User: The site of interest on YlqD, a Bacillaceae protein, has an exposed phenylalanine on a helical surface rich in glutamate and lysine. What happens as a nanobody is mutated against it?
The target sequence, possibly a single domain: MNIIKKVTVKKIVTDDSKAQLSEEYQLKIFKLEQECEQLKFEQKKLEQRSASKKADIAVKFKKEITNRKDHIKWYTYKLEQLEILPIGSEMNDGEVEALITIEEGMNWDNLTEEKSIIVKDGIITKIT
The starting nanobody: EVQLVESGGGLVQAGGSLRLSCVASGIISKFSPMAWYRQPPGNERDWVATIVDKRTKYADSVKGRFTVSRDNAKNTLYLQMNSLEPEDTATYYCWDQLSDIWGQGTLVTVSS

Folding the sequences together gives this model.
Amino acid sequence: MNIIKKVTVKKIVTDDSKAQLSEEYQLKIFKLEQECEQLKFEQKKLEQRSASKKADIAVKFKKEITNRKDHIKWYTYKLEQLEILPIGSEMNDGEVEALITIEEGMNWDNLTEEKSIIVKDGIITKIT
Amino acid sequence: EVQLVESGGGLVQAGGSLRLSCVASGIISKFSPMAWYRQPPGNERDWVATIVDKRTKYADSVKGRFTVSRDNAKNTLYLQMNSLEPEDTATYYCWDQLSDIWGQGTLVTVSS
């Protein structure tokens, strides 16, 4: 019988991975800012066409804009943290799923203990 | 909490140059998107340029003539305006997106 287990992926901070991740997050911030401005423009257009629904339109667009602003705050915070992290530090980089075969007689606590995959510059260096 | 103060505006002849400054009275993350906007007399506020750290984007009307930059040590945003035309006449505002704070503006008048 097979079960699925989630395994945390952690990346080691190196000069190269720090620079690459920083550029990725800055690009996401830049794109999110552009989306906020586009949403404001679209809101104005739709409110002009449907004056009787102006309040409902404003609520929906505010929600979308707030979501993008919250993501900008999140990426900005991650960039600030990344900037001060020492080389060699571990950062959480999501999860993968592992297919595990289970049999009678196995220890349940061993099967459910947390495991991590440690990656440095694209190479798996440790599985804990 | 954070205040933005623009300076460097004034009267300049067409073809001339000006450098605007925007000084923040608090710590602003260098990763916070910051922008310049301008409001021509009797018109709505128009986007001019945005900077996120070292990435910049410009409105088509100013591309190649204006340069946005920031000095994080001085907590200052700059706008270098070259080859000014009468159409550039406006009150120029700086804006910090994360705090949604605007400066009071600085008037730029370009005479023909």

Advisor: All the structures and effects here are computed predictions of the interface, not measurements. Each step mutates the reference, meaning the best nanobody so far. Numbering runs sequentially along each chain, without an antibody scheme.

User: What do Arg55Tyr and Leu98Met do?

Advisor: They are predicted to be helpful and give the new reference. The starting nanobody has no reliable placement, but now Tyr55 in CDR2 rests on the target's Gln26, Leu27 and Phe30, while Met98 in CDR3 lies against its Lys73 and Thr76. Both offer nonpolar surface, though their contributions cannot be separated.

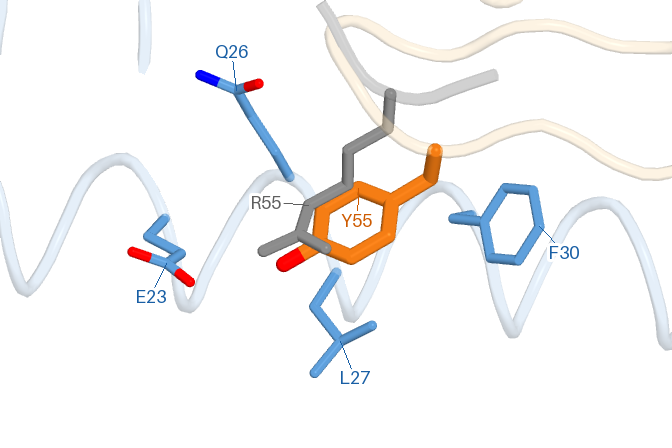
Arg55Tyr near target Glu23, Gln26, Leu27 and Phe30, with the old side chain gray, the new one orange and target residues blue. The close-ups each come from a single predicted structure, whose polar contacts are dashed; the text follows the consensus of the predictions, so the two can differ.

User: And Ser29Tyr with Val52Ile?

Advisor: The pair comes out behind in the prediction, with no dependable pose. In the reference, Ser29 in CDR1 hydrogen-bonds to target Glu80, and Val52 in CDR2 sits against target Ile29 and Phe30. Both replacements are larger, so crowding is possible.

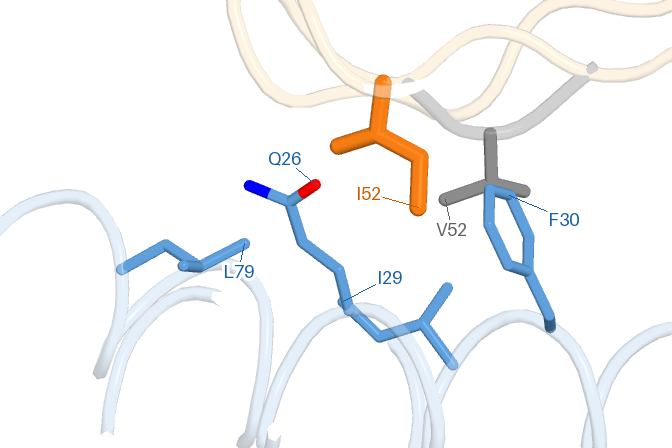
Val52Ile beside target Ile29 and Phe30.

User: What about Lys30Arg and Tyr55Val?

Advisor: The modelled interface deteriorates sharply, and the placement becomes uncertain. Arginine could in principle keep the salt bridge from Lys30 in CDR1 to target Glu83. Valine may be too short to cover target Leu27 and Phe30, but either mutation could be responsible.

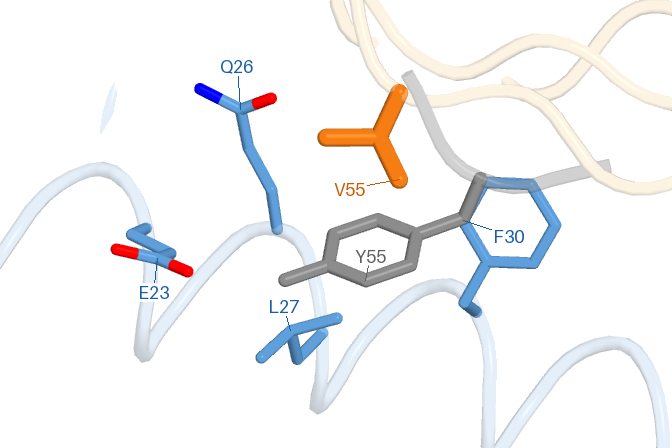
Tyr55Val near target Gln26, Leu27 and Phe30.

User: How do Phe31Asn and Met98Tyr fare?

Advisor: They are predicted to be roughly neutral, so the reference stays. The pose is different, however. Phe31 in CDR1 had nestled among target Gln26, Leu79, Glu80 and Glu83, whereas Asn31 only grazes target Lys10, and Tyr98 just brushes target Asn92. This does not show that the original site accepts either residue.

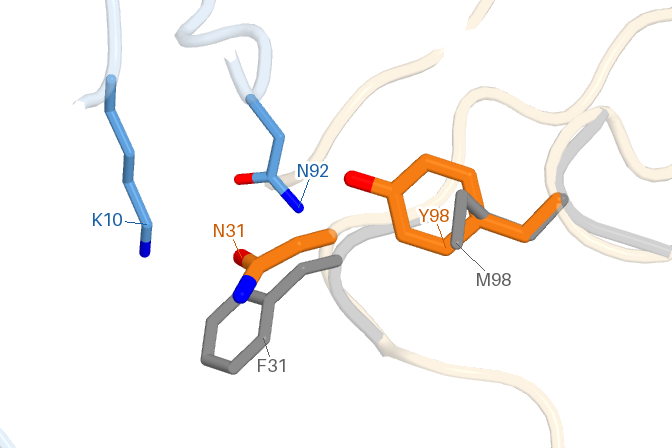
Phe31Asn and Met98Tyr with target Lys10 and Asn92, the old binder overlaid on the new pose.

User: What follows from Pro33Arg and Lys54His?

Advisor: Binding is much less likely, by the model, and no clear pose emerges. Pro33 in CDR1 fits against target Ile29, Glu33 and Ile72, where arginine may be too big. In CDR2, mostly uncharged histidine is a poor substitute for Lys54's salt bridge to target Glu23.

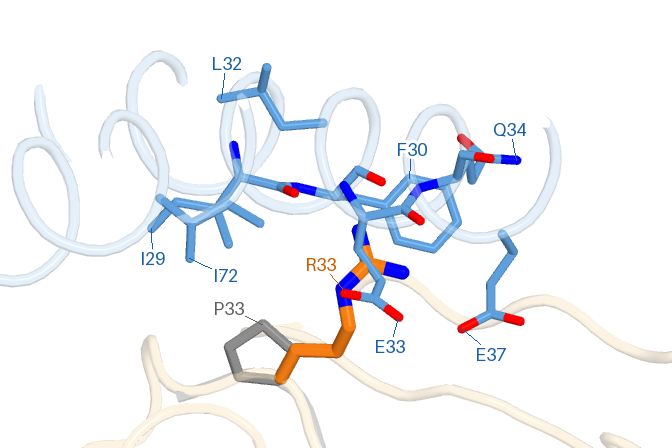
Pro33Arg overlaid on the earlier pose, near target Ile29, Glu33 and Ile72.

User: And Phe31Leu alongside Tyr55Val?

Advisor: This is predicted to be very damaging, leaving no trustworthy placement. The aromatic rings against target Leu79 and Phe30 both give way to smaller side chains, probably losing packing. Val55 also appears in an earlier large setback, so leucine cannot be judged alone.

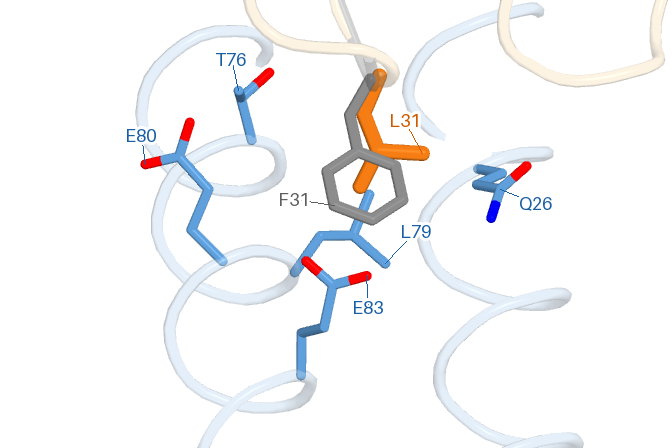
Phe31Leu overlaid on the earlier pose, near target Leu79, Glu80 and Glu83.

User: What about Asp53Tyr with Tyr55Arg?

Advisor: They are predicted to be harmless, without displacing the reference. Tyr53 in CDR2 leans on target Gln26, as aspartate did. Arg55 keeps the packing on target Leu27 and Phe30 and forms a salt bridge with Glu23, while the nanobody's Lys54 loses its own. That exchange may explain the tie.

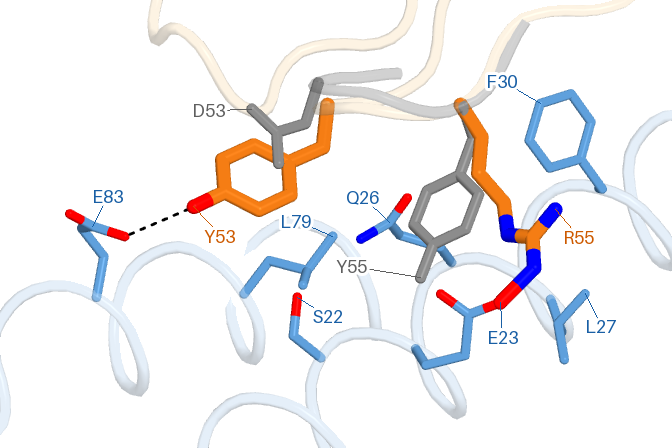
Asp53Tyr and Tyr55Arg near target Glu23, Gln26 and Phe30, the old binder overlaid on the new pose.

User: How about Phe31Ile and Asp53His?

Advisor: The variant falls far behind in the prediction and has no settled pose. Branched isoleucine may not replace the flat ring against target Leu79, Glu80 and Glu83, although histidine beside target Gln26 could also contribute.

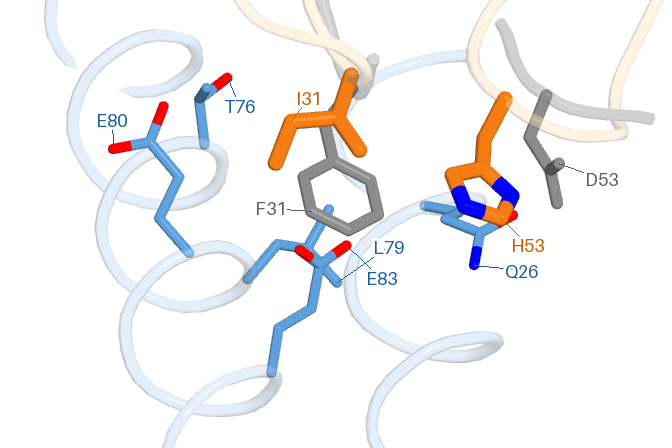
Phe31Ile and Asp53His near target Gln26, Leu79 and Glu80.

User: And Asp53Arg with Tyr55Arg?

Advisor: These are predicted to be very harmful, with no reliable pose. The variant differs from the tolerated Tyr53 and Arg55 design only at 53, which implicates arginine there. Perhaps three consecutive positive residues, Arg53, Lys54 and Arg55, sit badly beside target Gln26.

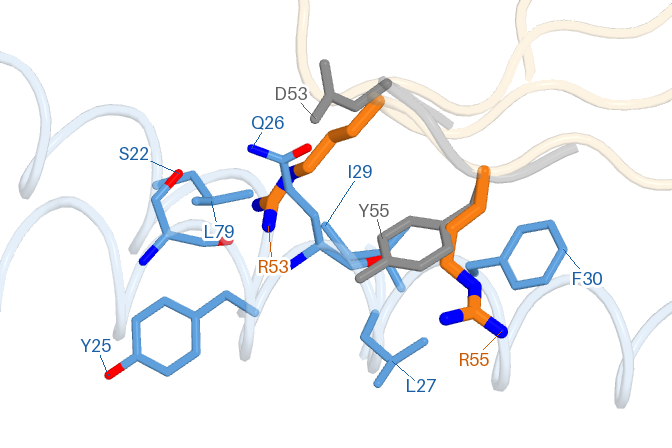
Asp53Arg and Tyr55Arg overlaid on the earlier pose, near target Gln26, Leu27 and Phe30.

User: What do Asp53Val and Asp100Glu do?

Advisor: The modelled interface improves greatly, and this becomes the reference. Val53 keeps the contact with target Gln26 without placing a charge near an acidic surface. In CDR3, Asp100 had no stable partner, but the longer Glu100 forms a salt bridge with target Lys73. The nanobody's Met98 also gains target Tyr77, while Phe31 leaves Gln26. Either mutation, or both, may drive the gain.

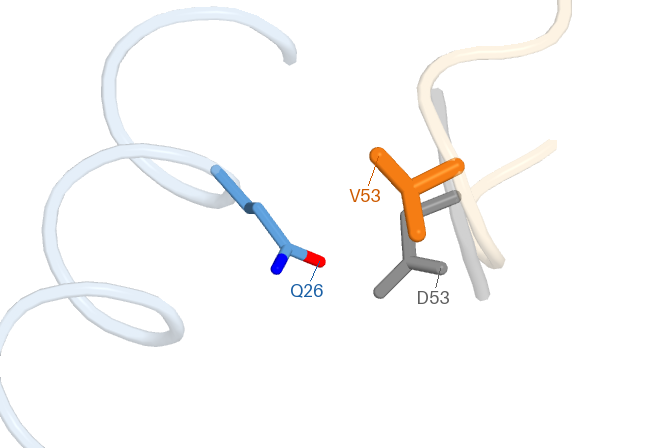
Asp53Val beside target Gln26.

User: What about Tyr55Arg with Lys57Met?

Advisor: The pair is predicted to be advantageous and is carried forward. Arg55 turns tyrosine's hydrogen bond with target Glu23 into a salt bridge, displacing that of Lys54, and still covers target Leu27 and Phe30. In CDR2, Lys57 touched target Phe30 and Gln34; Met57 adds Glu33 and Glu37, suggesting that a flexible, uncharged chain lies well along this helix. The nanobody's Gln97 also gains a hydrogen bond to target Glu33.

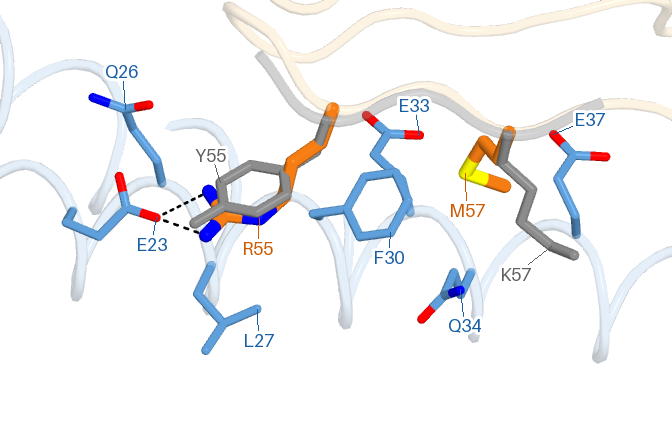
Tyr55Arg and Lys57Met near target Glu23, Phe30, Gln34 and Glu37.

User: And Ser32His with Pro33Tyr?

Advisor: The modelled interface deteriorates severely, and no convincing pose remains. Ser32 in CDR1 only skims target Thr76, while Pro33 sits against target Glu33 and Ile72. Two bulky rings may not fit, and losing proline may loosen the loop.

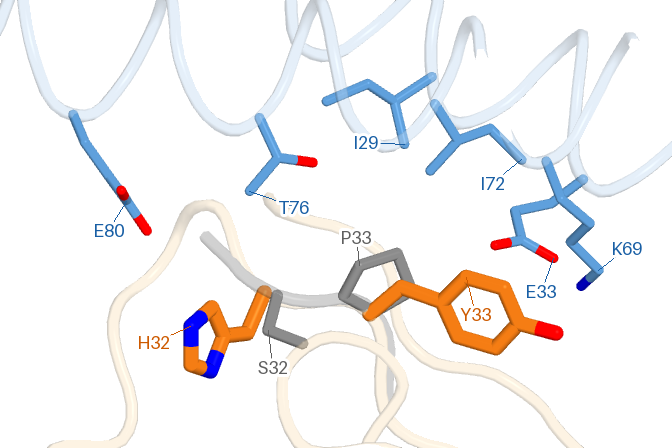
Ser32His and Pro33Tyr overlaid on the earlier pose, near target Glu33, Ile72 and Thr76.

User: How do Gln97Glu and Met98Val compare?

Advisor: They are predicted to be tolerated, with no real gain, so the reference holds. Glu97 in CDR3 gains a salt bridge to target Lys69, but replaces the hydrogen bond to target Glu33 with a close like charge. Val98 keeps target Thr76 and loses Lys73 and Tyr77, while small contacts appear elsewhere. Gains and losses plausibly cancel.

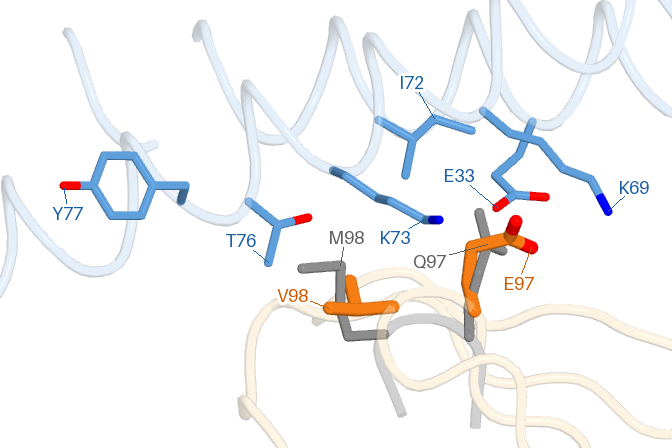
Gln97Glu and Met98Val near target Glu33, Lys69, Lys73 and Thr76.

User: What about Phe31Ile and Thr56Asp?

Advisor: By the model, this variant is far less likely to bind, and its placement is unresolved. The ring against target Leu79, Glu80 and Glu83 is removed again. Thr56 in CDR2 hardly meets target Phe30, but aspartate adds negative charge near an acidic helix, so the cause is ambiguous.

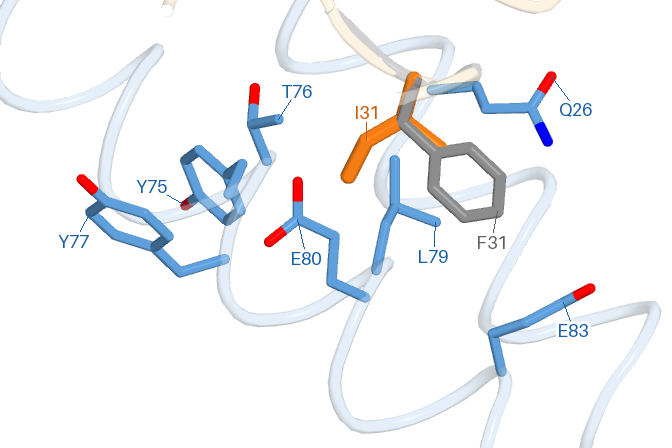
Phe31Ile overlaid on the earlier pose, near target Leu79, Glu80 and Glu83.

User: And Ser29Lys with Met98Tyr?

Advisor: They come out behind in the prediction. Lys29 merely rests against target Glu80, losing serine's hydrogen bond without forming a salt bridge. Tyr98 retains target Lys73 and Thr76 but loses Tyr77. These losses seem to outweigh new backbone hydrogen bonds from the nanobody's Lys30 and Phe31 to target Glu80.

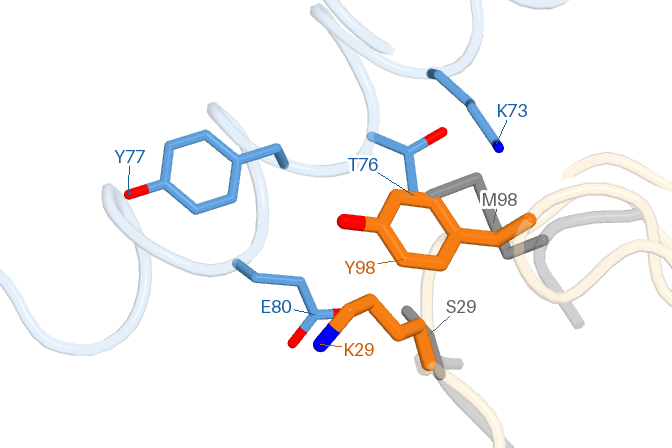
Ser29Lys and Met98Tyr near target Lys73, Thr76, Tyr77 and Glu80.

User: What happens with Ser29Asp and Arg55Phe?

Advisor: They are predicted to be highly damaging, and the pose is no longer well defined. Asp29 would probably repel target Glu80. Phe55 could cover target Leu27 and Phe30, but unlike arginine or tyrosine it has no polar tip for Glu23.

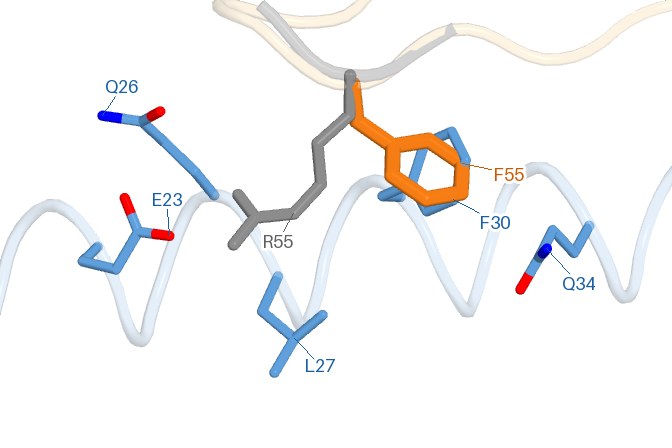
Arg55Phe overlaid on the earlier pose, near target Glu23, Leu27 and Phe30.

User: How about Arg55Tyr and Met57Arg?

Advisor: The modelled interface deteriorates. Tyr55 regains target Gln26 but trades the salt bridge to Glu23 for a hydrogen bond. Arg57, like the earlier lysine, packs only on target Phe30 and Gln34, and the nanobody's Gln97 loses its bond to target Glu33. This roughly reverses the earlier gain at these positions, again without separating them.

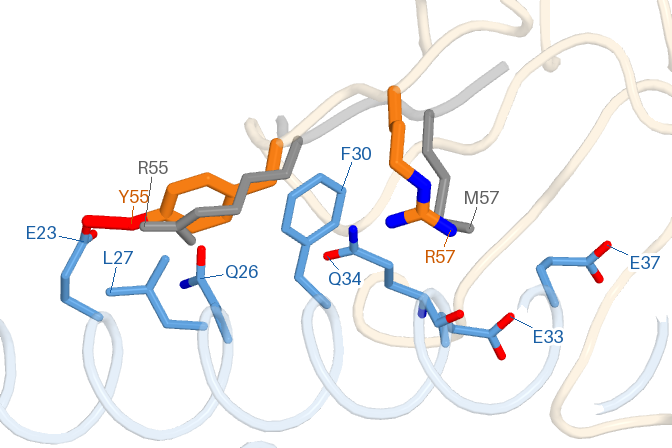
Arg55Tyr and Met57Arg near target Glu23, Phe30, Glu33 and Gln34.

User: And Val53Ile with Thr56Ser?

Advisor: The prediction is essentially unchanged, and the reference stays. Ile53 lies on target Gln26 as valine did, and Ser56 makes the same glancing contact with target Phe30, as suits such conservative swaps. The nanobody's Lys54 regains its salt bridge to target Glu23 without evident benefit.

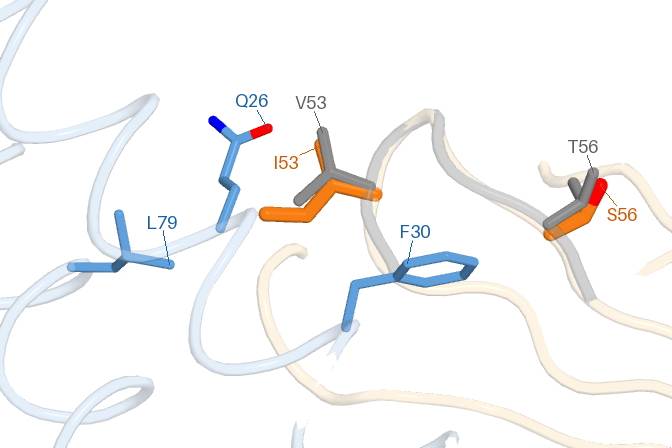
Val53Ile and Thr56Ser near target Gln26 and Phe30.

User: Which design is best overall?

Advisor: It is the reference carrying Asp53Val, Lys57Met, Leu98Met and Asp100Glu, with position 55 back at arginine. It comes out far ahead of the start in the prediction and has a confidently modelled interface.
Its sequence: EVQLVESGGGLVQAGGSLRLSCVASGIISKFSPMAWYRQPPGNERDWVATIVVKRTMYADSVKGRFTVSRDNAKNTLYLQMNSLEPEDTATYYCWDQMSEIWGQGTLVTVSS

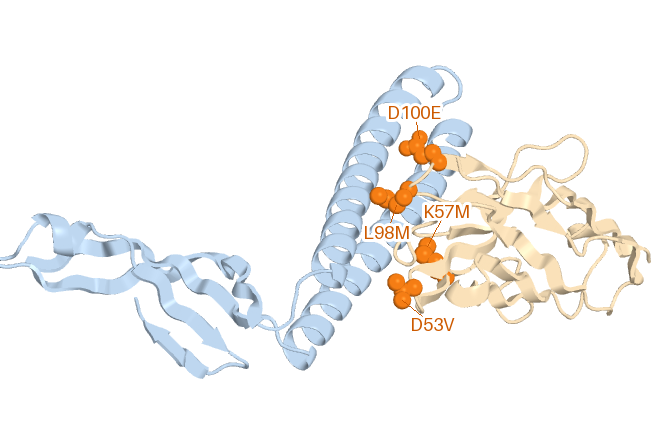
The final complex, with the target pale blue, the nanobody pale orange and side chains that differ from the start as orange spheres.

User: What does this target want from a binder?

Advisor: The predictions favor nonpolar packing bordered by matched charges. The nanobody's Val52, Arg55 and Met57 surround target Phe30, with position 55 best served by a long side chain whose polar tip reaches target Glu23. Valine or isoleucine at 53 suits target Gln26. Aromatic Phe31 covers target Leu79, compact Pro33 meets Ile72, and Met98 spans Lys73, Thr76 and Tyr77.

Among the polar contacts, the nanobody's Ser29 and Gln97 hydrogen-bond to target Glu80 and Glu33, while its Lys30 and Glu100 pair with target Glu83 and Lys73. In the framework, Tyr37, Asp46 and Trp47 meet target Lys40, Lys44 and Glu37, respectively.

The predictions argue against arginine at 53 and, less certainly because mutations come in pairs, against bulk or charge at 29, large residues at 33, losing the ring at 31, valine or phenylalanine at 55, and positive charge at 57.